# Mutating an antibody Fv against a Fagaceae DUF4283 protein

## The starting design

The starting design was an antibody Fv modelled against a DUF4283 domain-containing protein from Fagaceae. All structures and changes in binding described here were predicted by computation, and none was measured.

Target sequence: MEKNSLVNTGLVGKLLSDRVINKNVIKAIILKAWRTSKSVQIVDLKENIFFFKFACEGDKKRILELGPWNIEGFPLILKRWHQNLSIEDMDFSSIPIWI

Starting design: VH: QVQLQESGPGLVAPSQSLSITCTVSGFSLTDYFINWVRQPPGKGLEWLGMILPNGYKYYNSALKSRLSISKDNSKSQVFLKMNSLHTDDTARYYCAREGASGMDYWGQGTTVTVSS VL: DIVLTQSPASLSASVGETVTITCRASGNIMNQLAWYQQKQGKSPQLLVYYANNLEDGVPSRFSGSGSGTQYSLKINSLQPDDFGSYYCQHEDSIYTFGGGTKLEIK

Numbering is sequential along each chain, rather than by an antibody scheme. Binder residues are labelled VH or VL, and unlabelled residues belong to the target.

The Fv lay across the target's strands. CDR-H1 and CDR-H3 held the N-terminal segment, with backbone hydrogen bonds from VH Asp31 to Leu6 and from VH Ala100 to Asn4. VH Phe33 rested against Leu6, Val43 and Phe51, VH Glu98 formed a salt bridge with Lys53, and CDR-H2 reached Val43 through Lys46, along with Trp81. VL Met30 leaned on the helix bearing Lys27 and Leu31, CDR-L2 met Lys38 and Ser39, and CDR-L3 hydrogen-bonded to Gln41 and Asp44.

## Design 1: VH Y58L and VH E98L

With VH Y58L and VH E98L, the Fv came out far behind the starting design in the prediction. VH Tyr58 in CDR-H2 had lain against Val43 and Asp44, hydrogen-bonding to the latter's backbone, while VH Glu98 in CDR-H3 had paired with Lys53. Leucine can supply neither polar interaction, a plausible cause, although the variant could not be placed reliably and neither mutation was isolated.

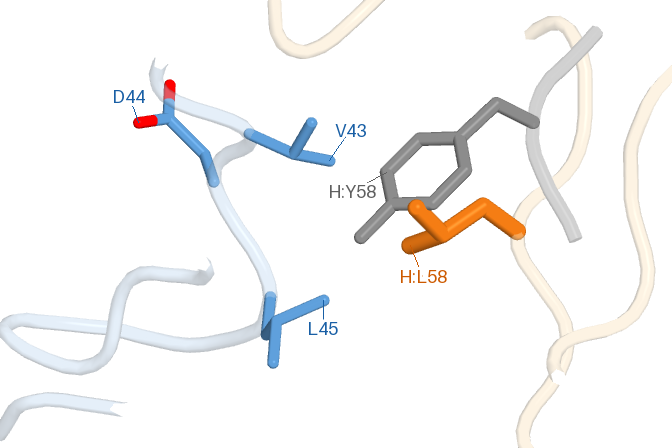
VH Y58L beside target Val43, Asp44 and Leu45, with the old side chain gray, the new one orange and target residues blue. Here and below, any dashes link polar atoms that lie close in one sampled model; only those that persist from model to model count as bonds in the text.

## Design 2: VH Y32W and VH A100W

VH Y32W with VH A100W was computed to be strongly unfavorable. In the starting design, VH Tyr32 in CDR-H1 hydrogen-bonded to Glu2 and touched Asn4 and Ser5, and VH Ala100 nestled among Asn4, Thr9 and Ala55. The tryptophans may have been too bulky, but no dependable structure emerged to show it.

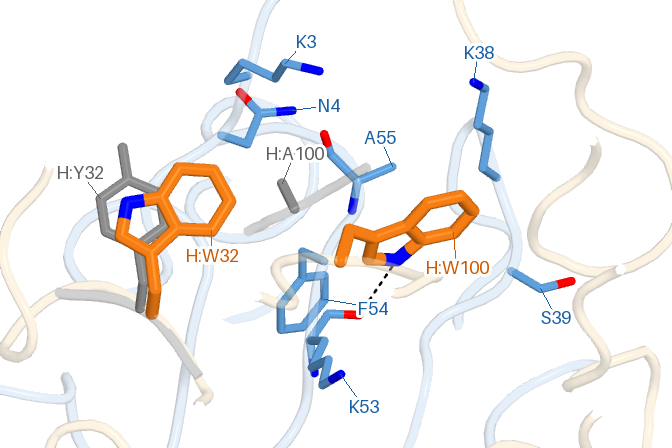
VH A100W and VH Y32W with target residues including Asn4, Lys53 and Ala55.

## Design 3: VH A100N

VH A100N was expected to reduce affinity relative to the start. It put a larger, polar amide where a methyl group had fitted against Thr9 and Ala55. The new contacts were uncertain, but the result suggested that this CDR-H3 site suited a small side chain.

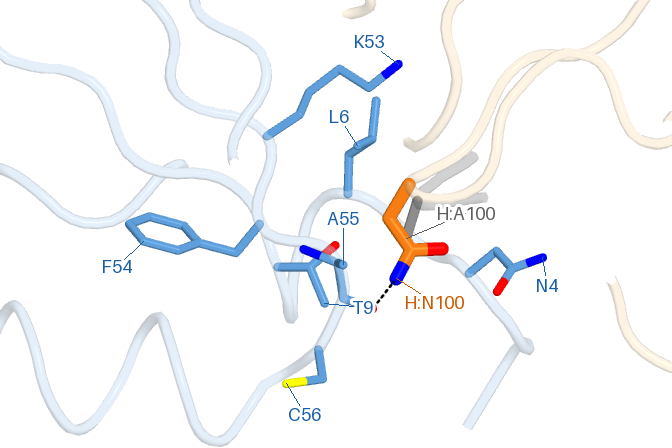
VH A100N among target Asn4, Thr9, Ala55 and their neighbors.

## Design 4: VL Q32L and VL D92G

The pair VL Q32L and VL D92G came out ahead in the prediction and became the current lead. In CDR-L1, VL Gln32 had hydrogen-bonded to the Val40 backbone, whereas leucine rested against Gln41. In CDR-L3, VL Gly92 kept the backbone hydrogen bond to Gln41 and gave up the aspartate's salt bridge with Lys27, but also removed a negative charge near Asp44. Elsewhere, VH Phe33 gained contact with Lys53, and the VL Glu91 backbone bonded to Gln41. Less repulsion and a closer fit around Gln41 may both have helped.

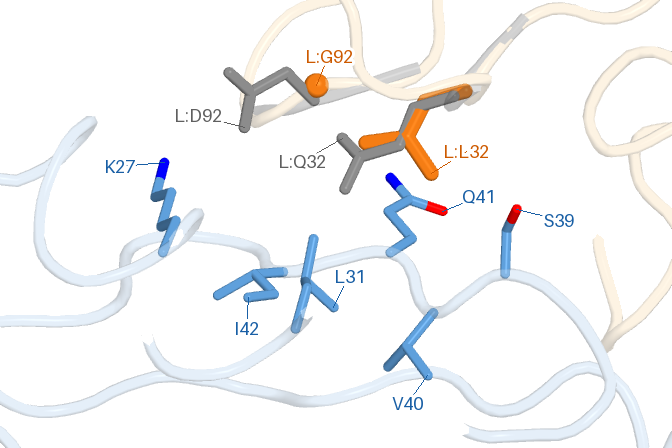
VL D92G and VL Q32L with target residues including Lys27, Val40 and Gln41.

## Design 5: VH G99R

Added to the new lead, VH G99R was expected to reduce affinity sharply. VH Gly99 had hydrogen-bonded to Lys53 through its backbone. No trustworthy arrangement was found for the variant, whose long, positive side chain may have crowded the interface or distorted CDR-H3.

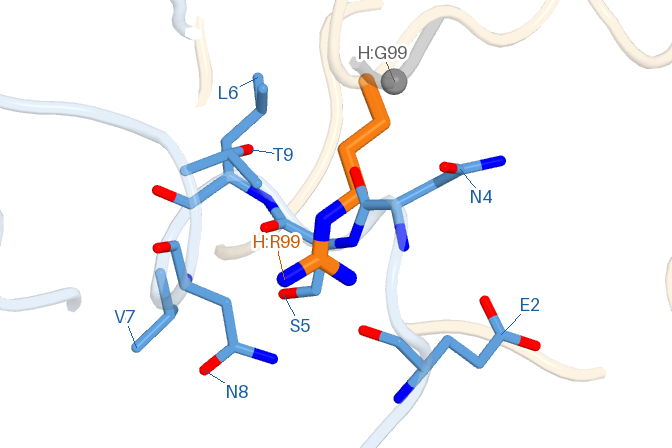
VH G99R laid onto the earlier design's pose, near target Glu2 and Asn4 through Thr9.

## Design 6: VH Y32R

VH Y32R fell far behind the current lead in the prediction. Arginine might in principle have paired with Glu2, but the complex was too uncertain to show any such bridge. Losing the tyrosine ring against Asn4 and Ser5 was one possible cost.

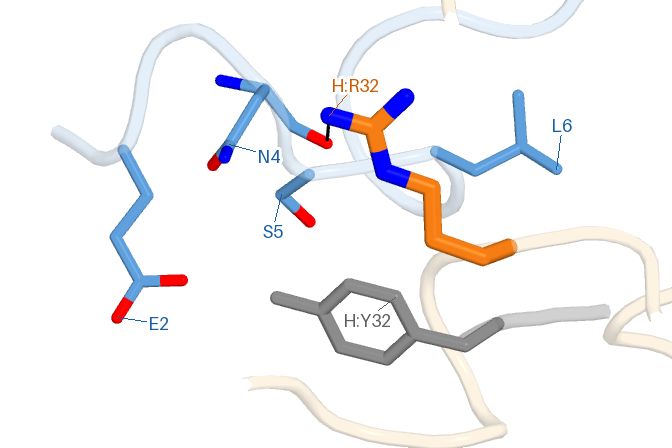
VH Y32R beside target Glu2, Asn4, Ser5 and Leu6.

## Design 7: VH E98W and VL Y50I

Combining VH E98W with VL Y50I was computed to be highly unfavorable. The first removed the charge that paired with Lys53. The second replaced a CDR-L2 tyrosine that had covered Ser39, Gln41 and Ala55 and bonded to the Lys53 backbone. Both thus altered partners of the same lysine, though the resulting binding mode was unresolved.

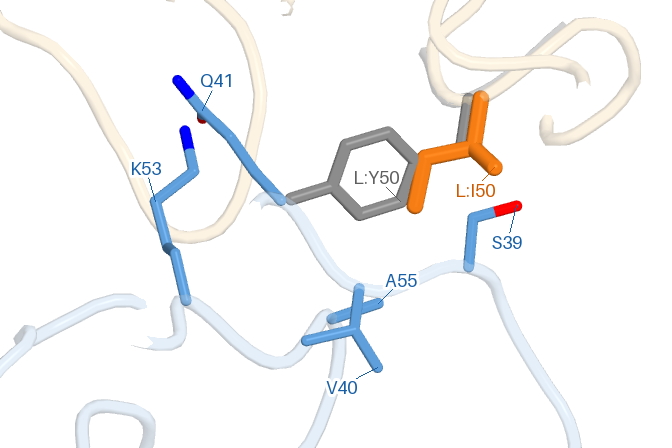
VL Y50I laid onto the earlier design's pose, with target residues including Ser39, Gln41 and Lys53.

## Design 8: VL L32K

A large drop in affinity was expected from VL L32K. The leucine had lain against Gln41, and the lysine variant had no reliable placement. A charged group may have been costly to shield from water at a site that had accommodated neutral glutamine and leucine.

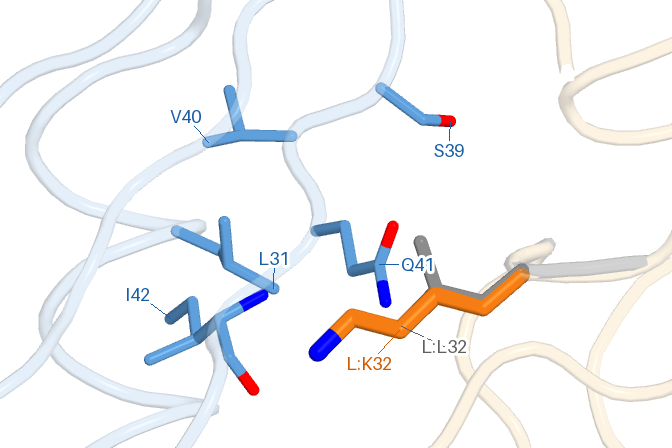
VL L32K laid onto the earlier design's pose, near target Leu31 and Ser39 through Ile42.

## Design 9: VH Y32L and VH E98Q

VH Y32L together with VH E98Q came out far behind in the prediction. Leucine lacked the ring and hydroxyl that had faced the target's N-terminal segment, while glutamine kept glutamate's shape without its charge for Lys53. The model was uncertain, and this design could not separate the two losses.

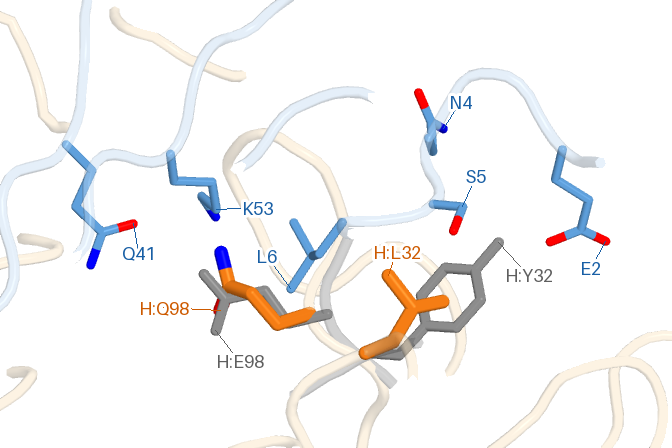
VH Y32L and VH E98Q laid onto the earlier design's pose, with target residues including Glu2, Asn4 and Lys53.

## Design 10: VH G102Y

VH G102Y was computed to be very unfavorable. This CDR-H3 glycine had only grazed Lys53, and the variant gave no dependable complex, so contacts did not explain the result. The loop may have needed glycine's small size or backbone freedom.

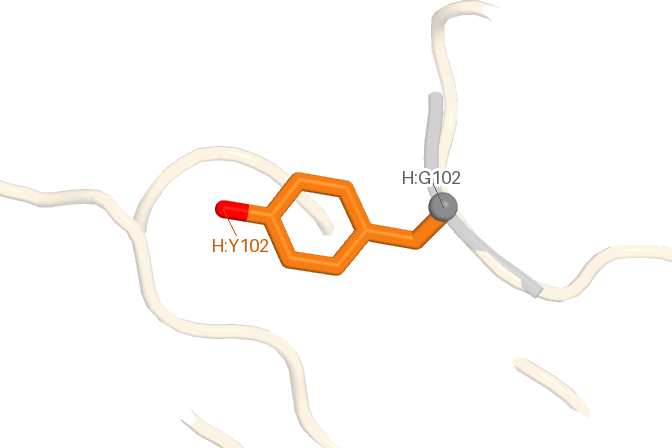
VH G102Y, with no target residue close enough to be drawn.

## Design 11: VH Y32L

On its own, VH Y32L was expected to reduce affinity greatly. Its contacts could not be assigned, but it showed that losing this tyrosine was enough for a large setback even with VH Glu98 intact. Like arginine, leucine probably could not reproduce the fit against Glu2, Asn4 and Ser5.

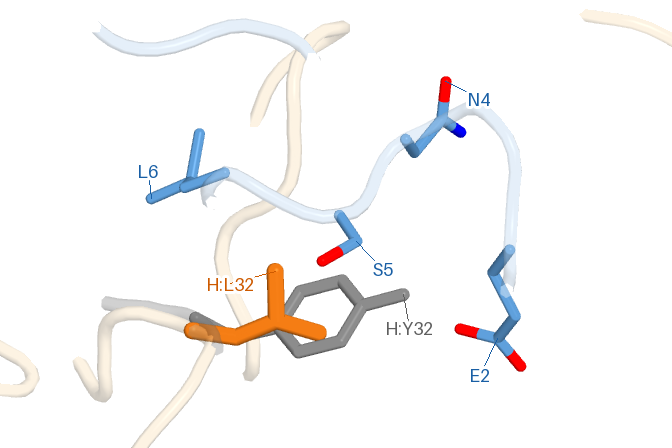
VH Y32L laid onto the earlier design's pose, beside target Glu2, Asn4, Ser5 and Leu6.

## Design 12: VH S101T and VL I94V

VH S101T with VL I94V was computed to be favorable, and both were carried into the current lead. VH Ser101 in CDR-H3 had hydrogen-bonded to Asn4, whereas threonine only brushed Asn4 and Ala55. VL position 94 in CDR-L3 had no persistent target contact before or after. Elsewhere, VH Asp31 gained a hydrogen bond and close contact with Gln83, the VL Met30 backbone bonded to Ser39, and VH Tyr56 lost touch with Ile87. The mutated residues' own contacts did not explain the gain, which may have reflected a small resettling of the loops.

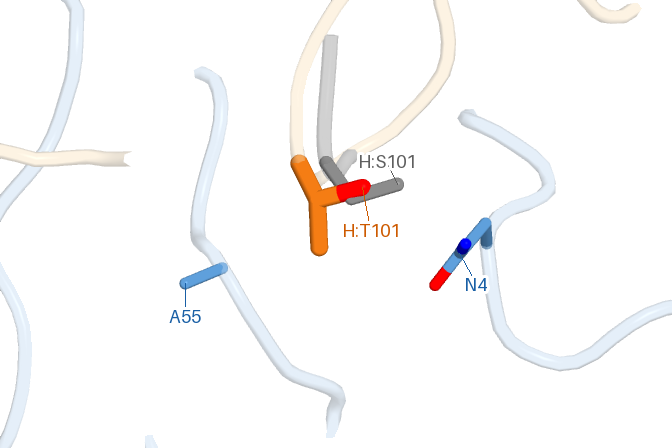
VH S101T beside target Asn4 and Ala55.

## Design 13: VH Y32F and VH L52R

The prediction put VH Y32F with VH L52R far behind the updated lead. There, VH Tyr32 had rested on Asn4 and Ser5 without bonding to Glu2, and VH Leu52 in CDR-H2 had lightly touched Val43 and Leu45. Phenylalanine kept the ring, while arginine brought bulk and charge toward a nonpolar patch. With no reliable structure, neither could be singled out.

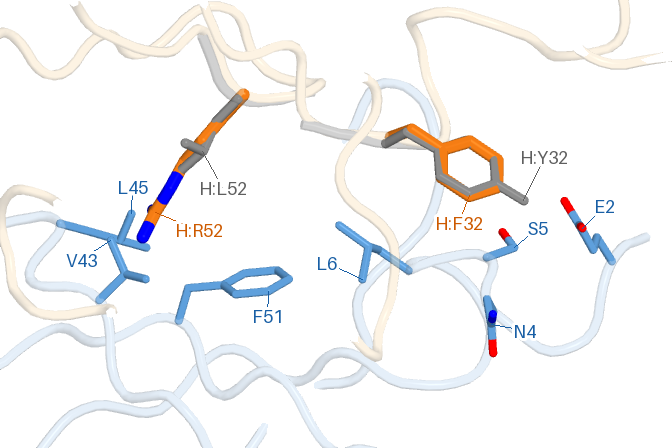
VH Y32F and VH L52R laid onto the earlier design's pose, with target residues including Asn4, Ser5, Val43 and Leu45.

## Design 14: VH Y58H

VH Y58H was expected to enhance affinity, and this design became the current lead. Histidine preserved the hydrogen bond to the Asp44 backbone but lay against Asp44 instead of Val43, which VH Leu52 now contacted more fully. A smaller polar ring may have let CDR-H2 settle closer while keeping a bond that leucine in Design 1 could not offer.

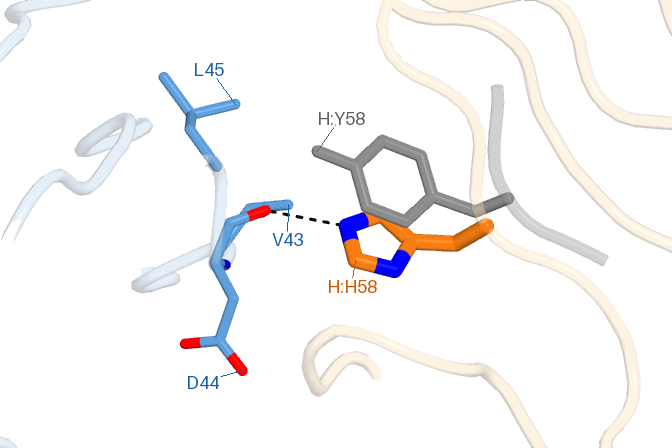
VH Y58H beside target Val43, Asp44 and Leu45.

## Design 15: VH H58Y and VH T101S

The reversions VH H58Y and VH T101S were computed to be strongly unfavorable. Tyrosine returned to Val43 and kept the Asp44 backbone bond, and serine bonded to Asn4, as threonine had in the current lead. VH Tyr32 regained Glu2 and VH Asn54 met Trp81, but contacts were lost between VH Leu52 and Val43, VL Tyr50 and the Gln41 backbone, and VL Ser93 and Asp44. The direction agreed with Design 14, although these modest shifts did not readily explain the size.

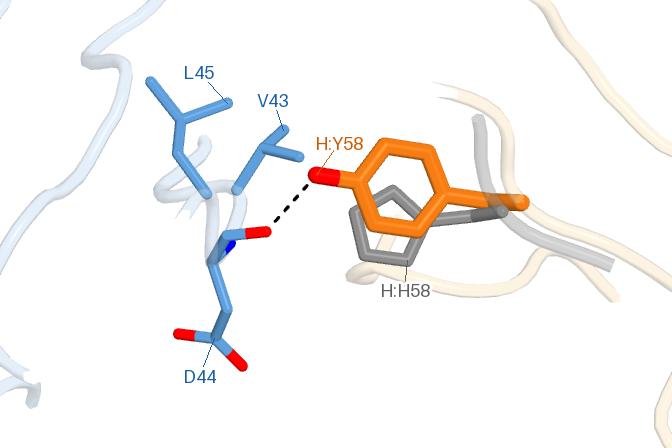
VH H58Y beside target Val43, Asp44 and Leu45.

## Design 16: VL L32P and VL N53Y

VL L32P with VL N53Y came out far behind in the prediction. Proline touched Val40 as well as Gln41, the CDR-L2 tyrosine kept contact with Lys38 and added a bond to the Ser37 backbone, and VL Glu91 gained a salt bridge with Lys53. However, VL Met30 left Leu31, and VL Tyr50 lost its hold on Gln41. Those losses may have outweighed the additions, perhaps because proline reshaped CDR-L1.

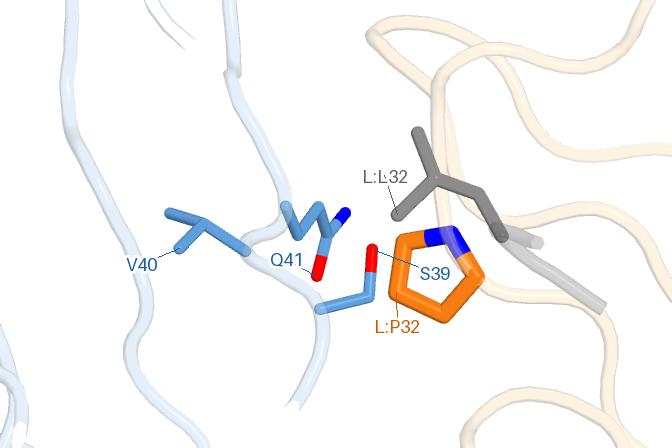
VL L32P beside target Ser39, Val40 and Gln41.

## Design 17: VL Y49E

VL Y49E came out about level with the current lead in the prediction and was not kept. This framework tyrosine had hydrogen-bonded to Lys38, but glutamate found no lasting partner despite its complementary charge. VH Thr101 lost its bond to Asn4 and VL Tyr50 its contacts with Gln41. New contacts of VH Pro53 with Leu6, VH Asn54 with Trp81 and VL Leu32 with Ser39 may have compensated.

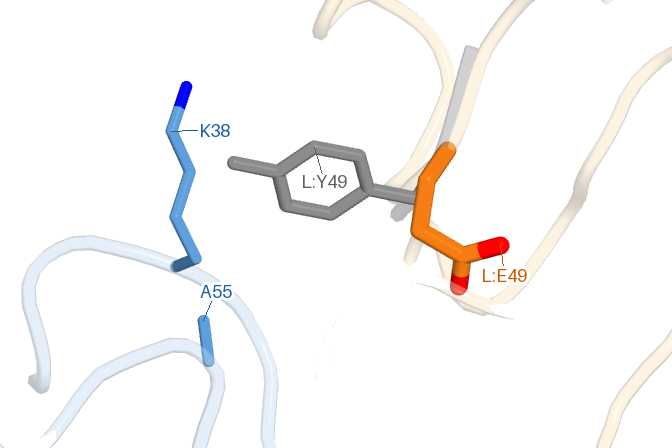
VL Y49E with target Lys38 and Ala55.

## Design 18: VH A100E and VH T101D

Lower affinity was expected from VH A100E with VH T101D. VH Glu100 kept the backbone bond to Asn4 and added a hydrogen bond to Thr9, but lost alanine's contact with Ala55. VH Asp101 still bonded to Asn4 and also lay against it. VH Leu52 parted from Val43, and VL Tyr49 and VL Tyr50 lost their bonds to Lys38 and Gln41, respectively. The cost of partly burying adjacent acids may have exceeded the local gains.

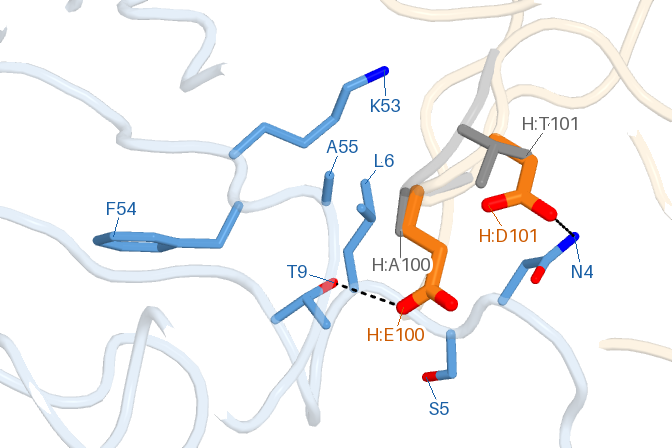
VH A100E and VH T101D among target residues including Asn4, Thr9 and Ala55.

## The final design

Design 14 was the best overall and came out far ahead of the start in the prediction, with a confidently modelled interface. It carried VH Y58H, VH S101T, VL Q32L, VL D92G and VL I94V.

Final design: VH: QVQLQESGPGLVAPSQSLSITCTVSGFSLTDYFINWVRQPPGKGLEWLGMILPNGYKHYNSALKSRLSISKDNSKSQVFLKMNSLHTDDTARYYCAREGATGMDYWGQGTTVTVSS VL: DIVLTQSPASLSASVGETVTITCRASGNIMNLLAWYQQKQGKSPQLLVYYANNLEDGVPSRFSGSGSGTQYSLKINSLQPDDFGSYYCQHEGSVYTFGGGTKLEIK

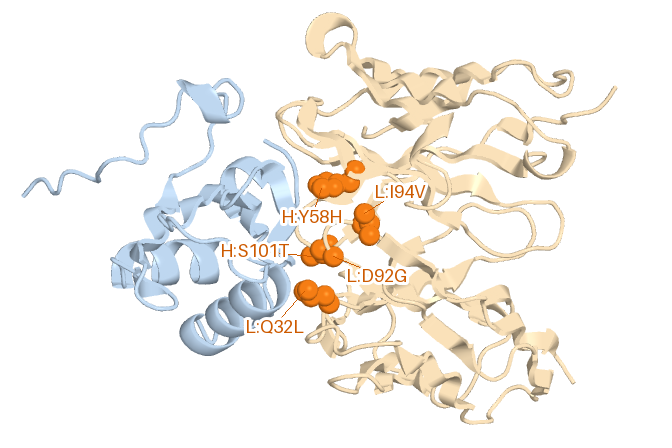
The whole final complex, with the target pale blue, the binder pale orange and side chains that differ from the start as orange spheres.

## What this target wants from a binder

Along the target's N-terminal segment, the predictions favored tyrosine at VH 32 and a compact CDR-H3, with glycine at VH 99 and VH 102 and alanine at VH 100. Threonine at VH 101 was favored together with valine at VL 94.

On the strands, the favored designs surrounded Lys53 with the charge of VH Glu98 and the rings of VH Phe33 and VL Tyr50, though none of these was tested alone. The Asp44 backbone was best served by a small hydrogen-bonding ring, histidine at VH 58, with nonpolar VH Leu52 against Val43. Around Gln41, the predictions preferred leucine at VL 32 paired with glycine at VL 92, which removed an acid near Asp44.

The predictions argued against enlarging the CDR-H3 glycines or alanine, replacing VH Tyr32, and putting a positive charge at VL 32. They also disfavored every combination that removed the charge of VH Glu98, as well as added local contacts that came at the expense of the existing fit around Gln41 and Val43.